Researcher: A histidine flanked by cysteines stands out on our target, an HMA domain-containing protein from Parolsenella catena, possibly just one domain of it.

The target sequence is MPARDPLGRRGGDCAAGANDNIEKGCIMNYTIKTQGIMCGHCEAKVESALLAVAGVTDAEADHETNVVTVEAEGVEPEQLKAAIEGASDTYKVLEVAAQ

The starting nanobody is EVQLQESGGGLVQAGGSLRLSCAASGRTDSIDAIGWFRQAPGKEREFVAEIWIIVDRTYYADSVKGRFTISRDNAKNTVYLQMNSLKPEDTAVYYCAADARGYSGYNYWGQGTQVTVSS

Predicted complex (target, then binder):
Amino acid sequence: MPARDPLGRRGGDCAAGANDNIEKGCIMNYTIKTQGIMCGHCEAKVESALLAVAGVTDAEADHETNVVTVEAEGVEPEQLKAAIEGASDTYKVLEVAAQ
Amino acid sequence: EVQLQESGGGLVQAGGSLRLSCAASGRTDSIDAIGWFRQAPGKEREFVAEIWIIVDRTYYADSVKGRFTISRDNAKNTVYLQMNSLKPEDTAVYYCAADARGYSGYNYWGQGTQVTVSS
Repeated sequence: MPARDPLGRRGGDCAAGANDNIEKGCIMNYTIKTQGIMCGHCEAKVESALLAVAGVTDAEADHETNVVTVEAEGVEPEQLKAAIEGASDTYKVLEVAAQ
Repeated sequence: EVQLQESGGGLVQAGGSLRLSCAASGRTDSIDAIGWFRQAPGKEREFVAEIWIIVDRTYYADSVKGRFTISRDNAKNTVYLQMNSLKPEDTAVYYCAADARGYSGYNYWGQGTQVTVSS
């Protein structure tokens, strides 16, 4: 997964192209593996928690796969983990991967 | 923090309708979801309906689907529960509750409003 993807998936190497993105960091896409997301209601809770993090512009949780995808700028992976695990003590983040 | 105030409860004949209101005040920008729960005497409190604000999604207990509708008025920080086709089994104290950011589950609760459905 080369750092030169159009979306700049290896932090700091984004191809977003806008000077504002470069000056503020890059728009990053994360794929997050989780456990404990069991229903559409749980998807809403996880997505709400992630969208409340400053810099997160999109979040989608899938209860069938327990994969969460996040688009964000200037966000540390630990902030995403904290948001998901803070939404419920039954959710666990297994891996956060920048794409 | 967050304060919740229910209104709109009362006595209604079976088949009738009521609209409950839940007015939120305080740190309302931190609310991710507002829900309605109900408790009949001698029974456990049960989930009725909820609305997730940012993602704009609603969920209902099976027992009220098709009869109850939850909605929100953004300008007034108010959530409504429209209850149609009421049955005696819907008799309960109805509570609104808020799931606020940074908390697990519903952490803020109103005082409750009585709904009584007569035959």

Numbering runs sequentially along each chain, without an antibody scheme. How does the nanobody sit?

Modeller: All structures and binding changes here are computed, with no laboratory measurement. CDR2 lies along a target helix. Its Trp52 rests on target His41, Ala44, Lys45 and Ser48, while Glu50 and Tyr59 hydrogen-bond around that histidine. In CDR3, Asp99 forms a salt bridge with target Lys45.

Researcher: The first trial is D32H/R57Y. Asp32, in CDR1, touches target Ser48, and Arg57 forms a salt bridge with target Glu47. Could this weaken the interaction?

Modeller: Yes, it is predicted to, so the starting design stays. No reliable pose emerges. Losing the charge pair may matter, but the histidine could also be responsible.

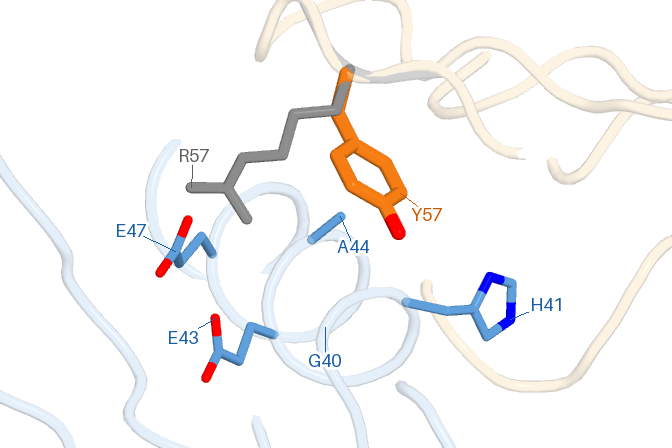
R57Y overlaid on the earlier pose near target Ala44 and Glu47, with the old side chain gray, the new one orange and target residues blue. Only one of the repeated predictions is pictured each time, with dashes for its possible hydrogen bonds; the text counts only contacts that most of the models share.

Researcher: In V55L/R101P, Val55 lies against target Ala44 and Glu47, and Arg101 against target Ala52. Is the variant stronger or weaker?

Modeller: Stronger, in the prediction, and both mutations carry forward. Leu55 also reaches target Ser48, while Pro101 grazes target Lys45, Gly86 and Ala87. Asp99 gains a hydrogen bond to target His41, and Ala100's backbone gains one to target Lys45, though Tyr59 loses its bond to the target's Gly40 backbone. Leucine may cover the helix better, and proline may stiffen CDR3 in a useful shape.

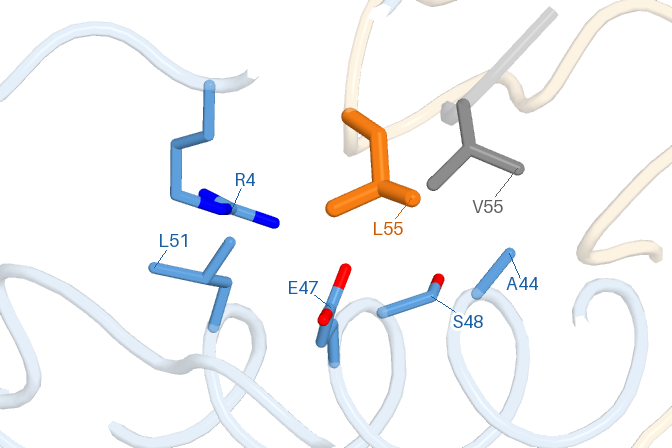
V55L beside target Ala44, Glu47, Ser48 and Leu51.

Researcher: W52F/R57T changes the tryptophan on the helix and Arg57, which now has no steady contact. Is it likely to strengthen binding?

Modeller: No, predicted binding falls sharply, with no trustworthy pose. Phenylalanine's smaller ring probably cannot span target His41 to Ser48 as well, though the threonine may contribute.

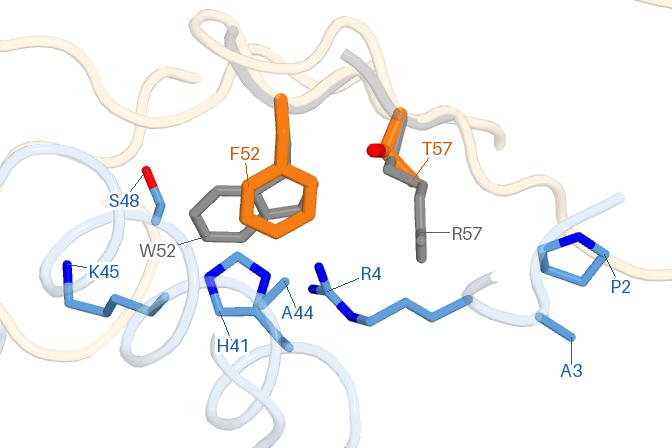
W52F/R57T overlaid on the earlier pose near target His41, Ala44, Lys45 and Ser48.

Researcher: L55P/G102Q replaces that leucine and Gly102, whose backbone hydrogen-bonds to the backbone of target Gly86, Ala87 and Asp89. Does the target get a stronger partner?

Modeller: No, a far weaker one is predicted, and its placement is uncertain. Proline could distort CDR2, and glutamine may crowd a close backbone approach that suits glycine.

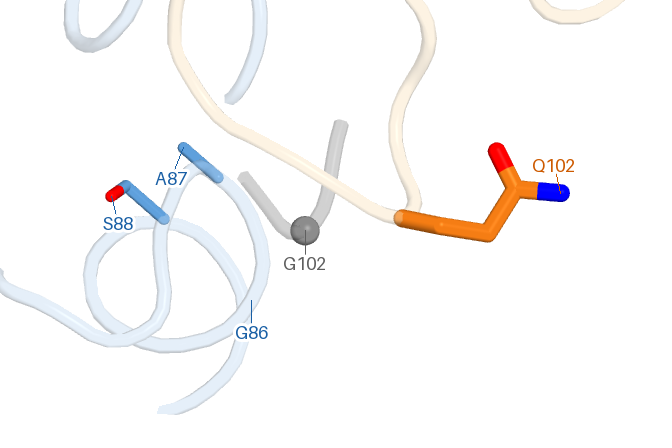
G102Q overlaid on the earlier pose near target Gly86, Ala87 and Ser88.

Researcher: For I54Y/Y103V, Ile54 touches target Ala52, and Tyr103's backbone hydrogen-bonds to target Lys45. Is this variant predicted to bind more strongly?

Modeller: No, it appears to bind more weakly. Val103 keeps the backbone bond, but Tyr54 only brushes target Ser48. The ring may fit poorly where an aliphatic side chain sat, although valine's share is unknown.

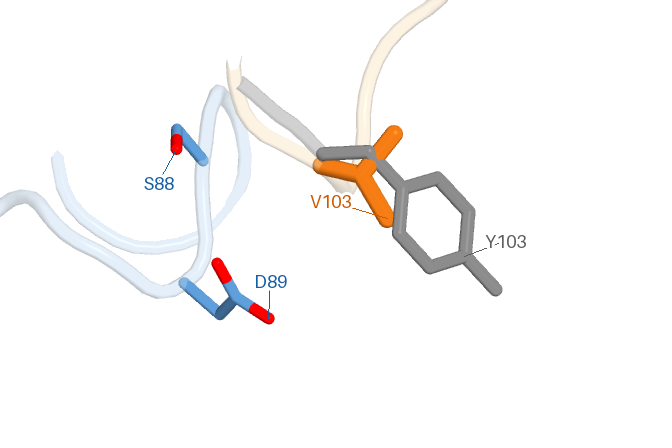
Y103V near target Ser88 and Asp89.

Researcher: Y59F/Y103R changes Tyr59, now without a steady contact, and Tyr103 with its backbone bond. Could it weaken the interaction?

Modeller: Unlikely; predicted binding stays similar, and neither mutation is kept. Phe59 skims target Ala44, and Arg103 retains the bond to target Lys45. A main-chain bond can survive a very different side chain, which may explain the tolerance.

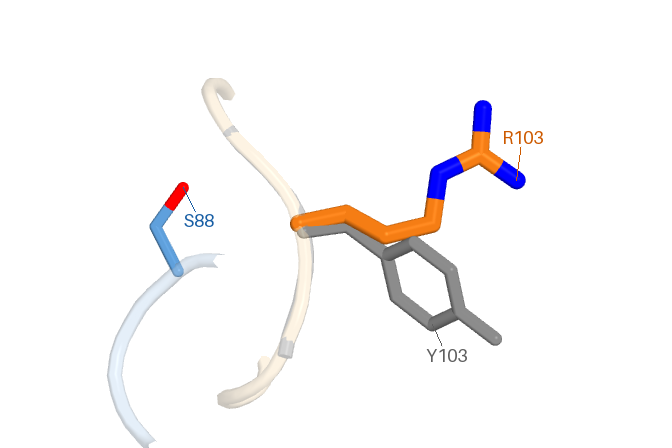
Y103R near target Ser88.

Researcher: L55Y/Y59F alters Leu55, on target Ala44, Glu47 and Ser48, and the free Tyr59. Stronger or weaker than the best design so far?

Modeller: Much weaker, as modelled, with no dependable pose. Y59F was tolerated alongside Y103R, so I suspect Tyr55 is too bulky against the helix.

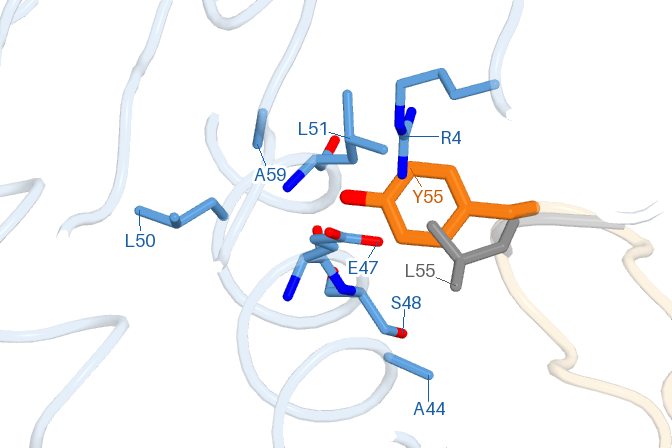
L55Y overlaid on the earlier pose near target Ala44, Glu47, Ser48 and Leu51.

Researcher: In D99E/Y103V, Asp99 engages target His41 and Lys45, and Tyr103's backbone binds the same lysine. Is stronger binding likely?

Modeller: No, the prediction is weaker. Both new residues keep those contacts and Tyr59 meets target Ala44, but Gly102 loses its bonds to target Gly86 and Asp89. The longer acid may displace CDR3, or valine, which favors an extended backbone, may reshape it.

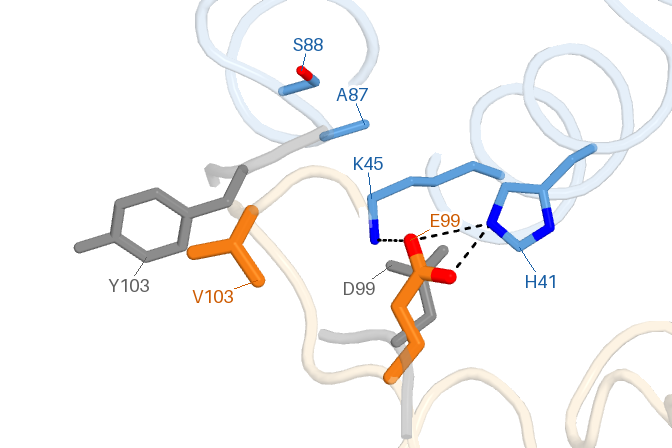
D99E/Y103V near target His41, Lys45, Ala87 and Ser88.

Researcher: I53F/R57K changes CDR2 residues that have no steady target contact. Does it make a stronger partner?

Modeller: Yes, a stronger one is predicted, and it becomes the best design so far. Neither new residue makes steady contact either, though Tyr59 settles against target Ala44. The contacts explain little here; the effect may come through the loop's shape.

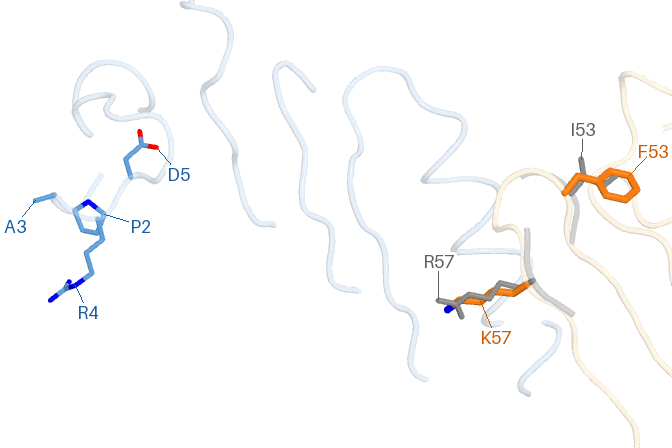
I53F/R57K near target Pro2, Ala3, Arg4 and Asp5.

Researcher: With I54L/A100L, Ile54 now lies on target Leu51 and Ala52, and Ala100's backbone bonds to target Lys45. Is tighter binding predicted?

Modeller: Yes, it appears to bind more strongly, and both mutations are kept. The contacts are unchanged, so they don't explain the gain. Leucine branches farther from the backbone than isoleucine and may fit that hydrophobic patch better, but Leu100 could matter too.

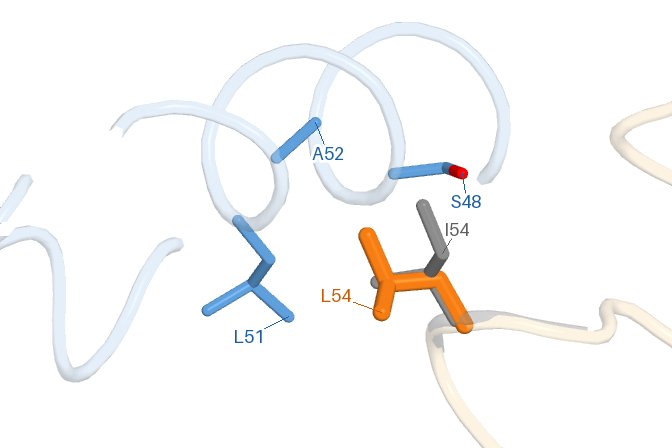
I54L beside target Ser48, Leu51 and Ala52.

Researcher: W52F/S104W changes Trp52 on the helix and Ser104, which hydrogen-bonds to target Ser88 and Thr90. Could it weaken the interaction?

Modeller: Yes, severely in the prediction, and no convincing pose remains. Phenylalanine again offers less surface, while tryptophan at 104 removes the hydroxyl and probably crowds a small polar site.

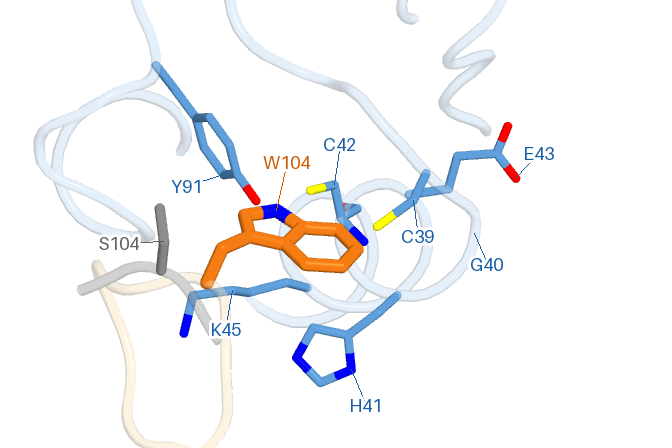
S104W overlaid on the earlier pose near target His41, Lys45 and Tyr91.

Researcher: In E50L/P101R, Glu50 hydrogen-bonds to target His41, and Pro101 lightly touches target Lys45, Gly86 and Ala87. Is this a stronger binder or a weaker one?

Modeller: A far weaker one is expected, and its position is unresolved. Leucine's side chain cannot hydrogen-bond to the histidine, and restoring arginine gives up whatever rigidity proline supplied.

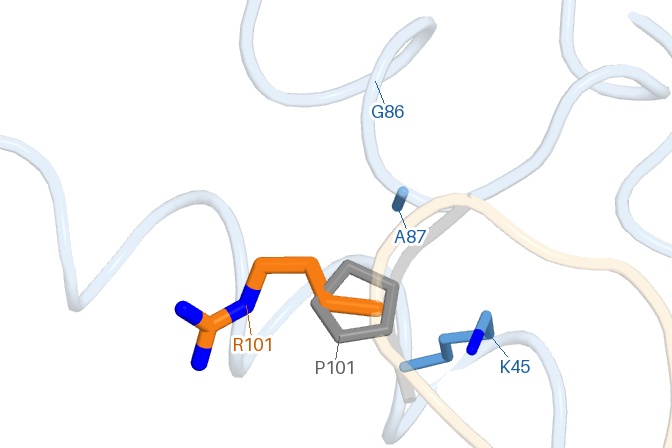
P101R near target Lys45, Gly86 and Ala87.

Researcher: L55Y/Y59F returns on the current background, where Leu55 also reaches target Leu51 and Tyr59 touches target Ala44. Is it likely to strengthen binding?

Modeller: No, predicted binding drops steeply, again without a credible pose. The intervening mutations seem to have made no room for tyrosine at 55.

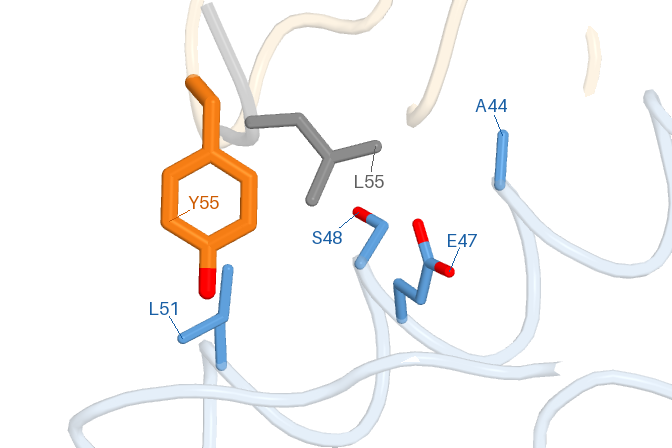
L55Y overlaid on the earlier pose beside target Ala44, Glu47, Ser48 and Leu51.

Researcher: L54I/L55V restores the starting residues where the leucines cover the target helix from Ala44 to Ala52. Does that give a stronger partner?

Modeller: No, a much weaker one is predicted. Ile54 loses target Ala52, Val55 loses target Ala44 and Leu51, and Ser104 lets go of target Ser88. Lys57 gains a salt bridge to target Glu47 and Glu50 packs closer to target His41, but these evidently don't compensate. The leucines seem to matter, at least as a pair.

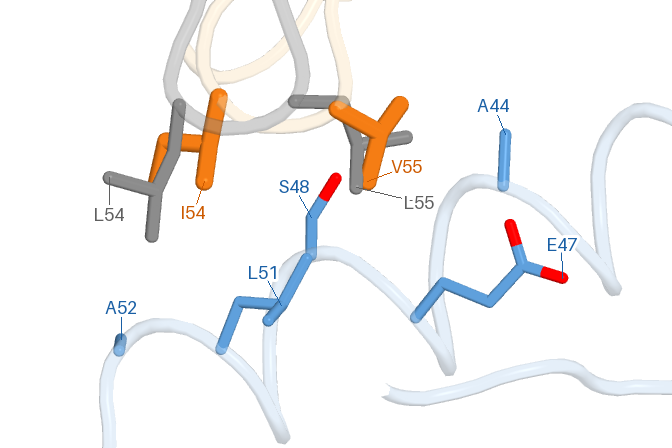
L54I/L55V beside target Ala44, Glu47, Ser48, Leu51 and Ala52.

Researcher: W52I/P101D replaces the tryptophan on the helix and the proline near target Lys45, Gly86 and Ala87. Is it predicted to bind more strongly?

Modeller: No, it appears far weaker and cannot be placed reliably. Isoleucine lacks the broad, flat ring, and aspartate may loosen CDR3 despite the nearby lysine's opposite charge.

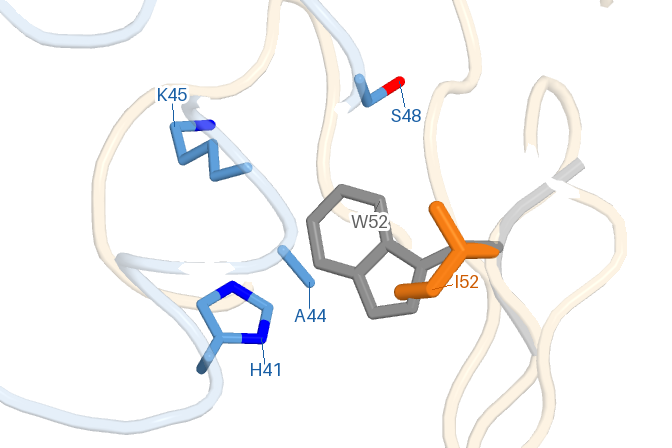
W52I overlaid on the earlier pose beside target His41, Ala44, Lys45 and Ser48.

Researcher: For L54Q/Y103S, Leu54 touches target Leu51 and Ala52, and Tyr103 has its backbone bond to target Lys45. Could this weaken the interaction?

Modeller: Yes, a large loss is predicted. Gln54 touches target Ser48 and Leu51 but leaves Ala52. Ser103 keeps the backbone bond, while Ser104 loses target Ser88. A polar amide probably suits the hydrophobic patch poorly, and serine may make CDR3 more flexible.

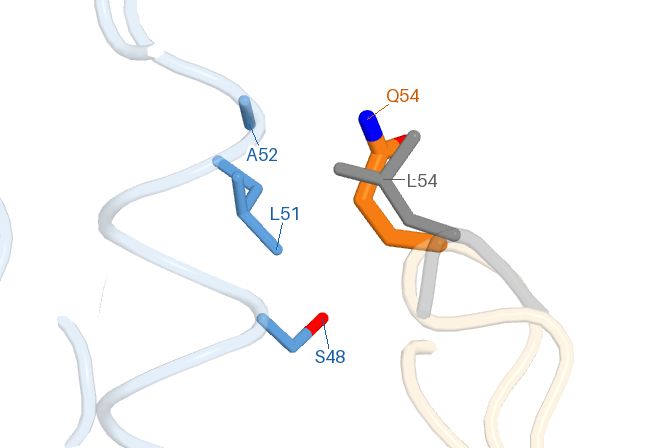
L54Q beside target Ser48, Leu51 and Ala52.

Researcher: L55V/S104P changes Leu55, on target Ala44, Glu47, Ser48 and Leu51, and Ser104, bonded to target Ser88 and Thr90. Stronger or weaker?

Modeller: Much weaker, by the prediction. Val55 retains only target Ser48 and Leu51, and Leu54 slips off the latter. Pro104 merely grazes the target loop. Shorter reach and lost hydrogen bonds probably both count.

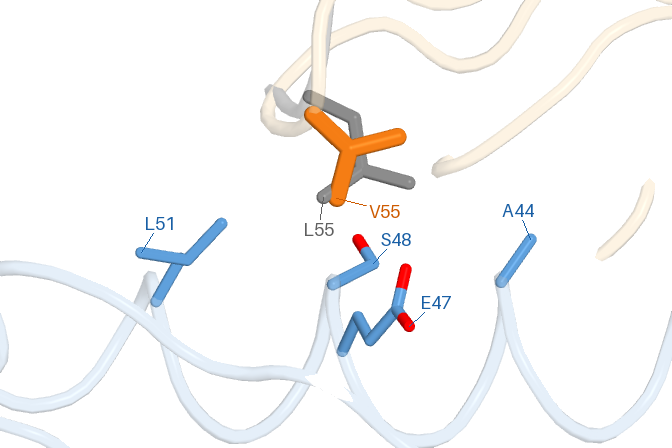
L55V beside target Ala44, Glu47, Ser48 and Leu51.

Researcher: L55F/Y103F puts phenylalanine in place of that same leucine and the tyrosine whose backbone binds target Lys45. Is it likely to strengthen binding?

Modeller: No, it is expected to weaken it. Phe103 preserves the backbone bond, but Phe55 touches only target Leu51. A rigid ring seems unable to follow the helix surface as leucine does.

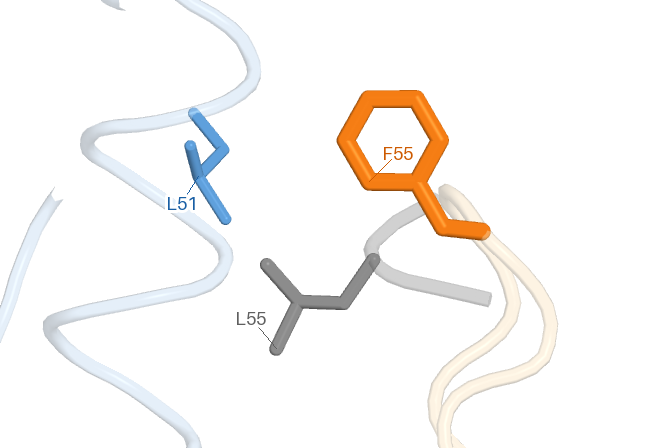
L55F near target Leu51, with the earlier binder overlaid on the new pose.

Researcher: L55I/L100K changes Leu55 on the helix and Leu100, whose backbone bonds to target Lys45. Does the target gain a stronger partner?

Modeller: No, a far weaker one is predicted. Ile55 misses target Ala44, and Ser104 loses target Ser88, though Lys100 keeps the backbone bond. Branching near the backbone may hinder packing at 55, and a positive charge near the target's lysine may be unfavorable.

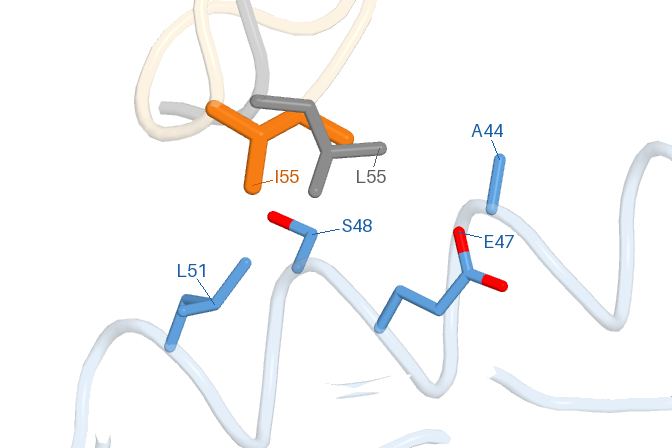
L55I beside target Ala44, Glu47, Ser48 and Leu51.

Researcher: Which design is best overall?

Modeller: The one carrying I53F/I54L/V55L/R57K/A100L/R101P. It is predicted to bind far better than the start, with moderate confidence in its interface.

Its sequence is EVQLQESGGGLVQAGGSLRLSCAASGRTDSIDAIGWFRQAPGKEREFVAEIWFLLDKTYYADSVKGRFTISRDNAKNTVYLQMNSLKPEDTAVYYCAADLPGYSGYNYWGQGTQVTVSS

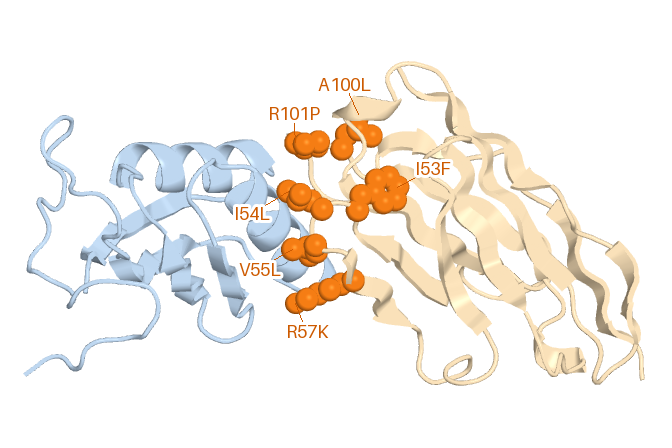
The final complex, with the target pale blue, the binder pale orange and side chains that differ from the start as orange spheres.

Researcher: What does this target want from a binder?

Modeller: The predictions favor covering its helix with a broad tryptophan at binder position 52 and leucines at 54 and 55, with Tyr59 alongside. Target His41 and Lys45 take polar partners: Glu50 for the histidine, Asp99 for both, and the backbones of Leu100 and Tyr103 for the lysine. Binder Tyr106 also rests on the histidine.

At the target's Gly86 to Thr90 stretch, they favor a close-fitting CDR3, with proline at 101, glycine at 102 for backbone pairing and a small hydroxyl side chain at 104.

They disfavor smaller residues at 52, tyrosine or glutamine at 54, rings or beta-branched residues at 55, and tryptophan or proline at 104. Since mutations always came in pairs, each single-position preference remains an inference.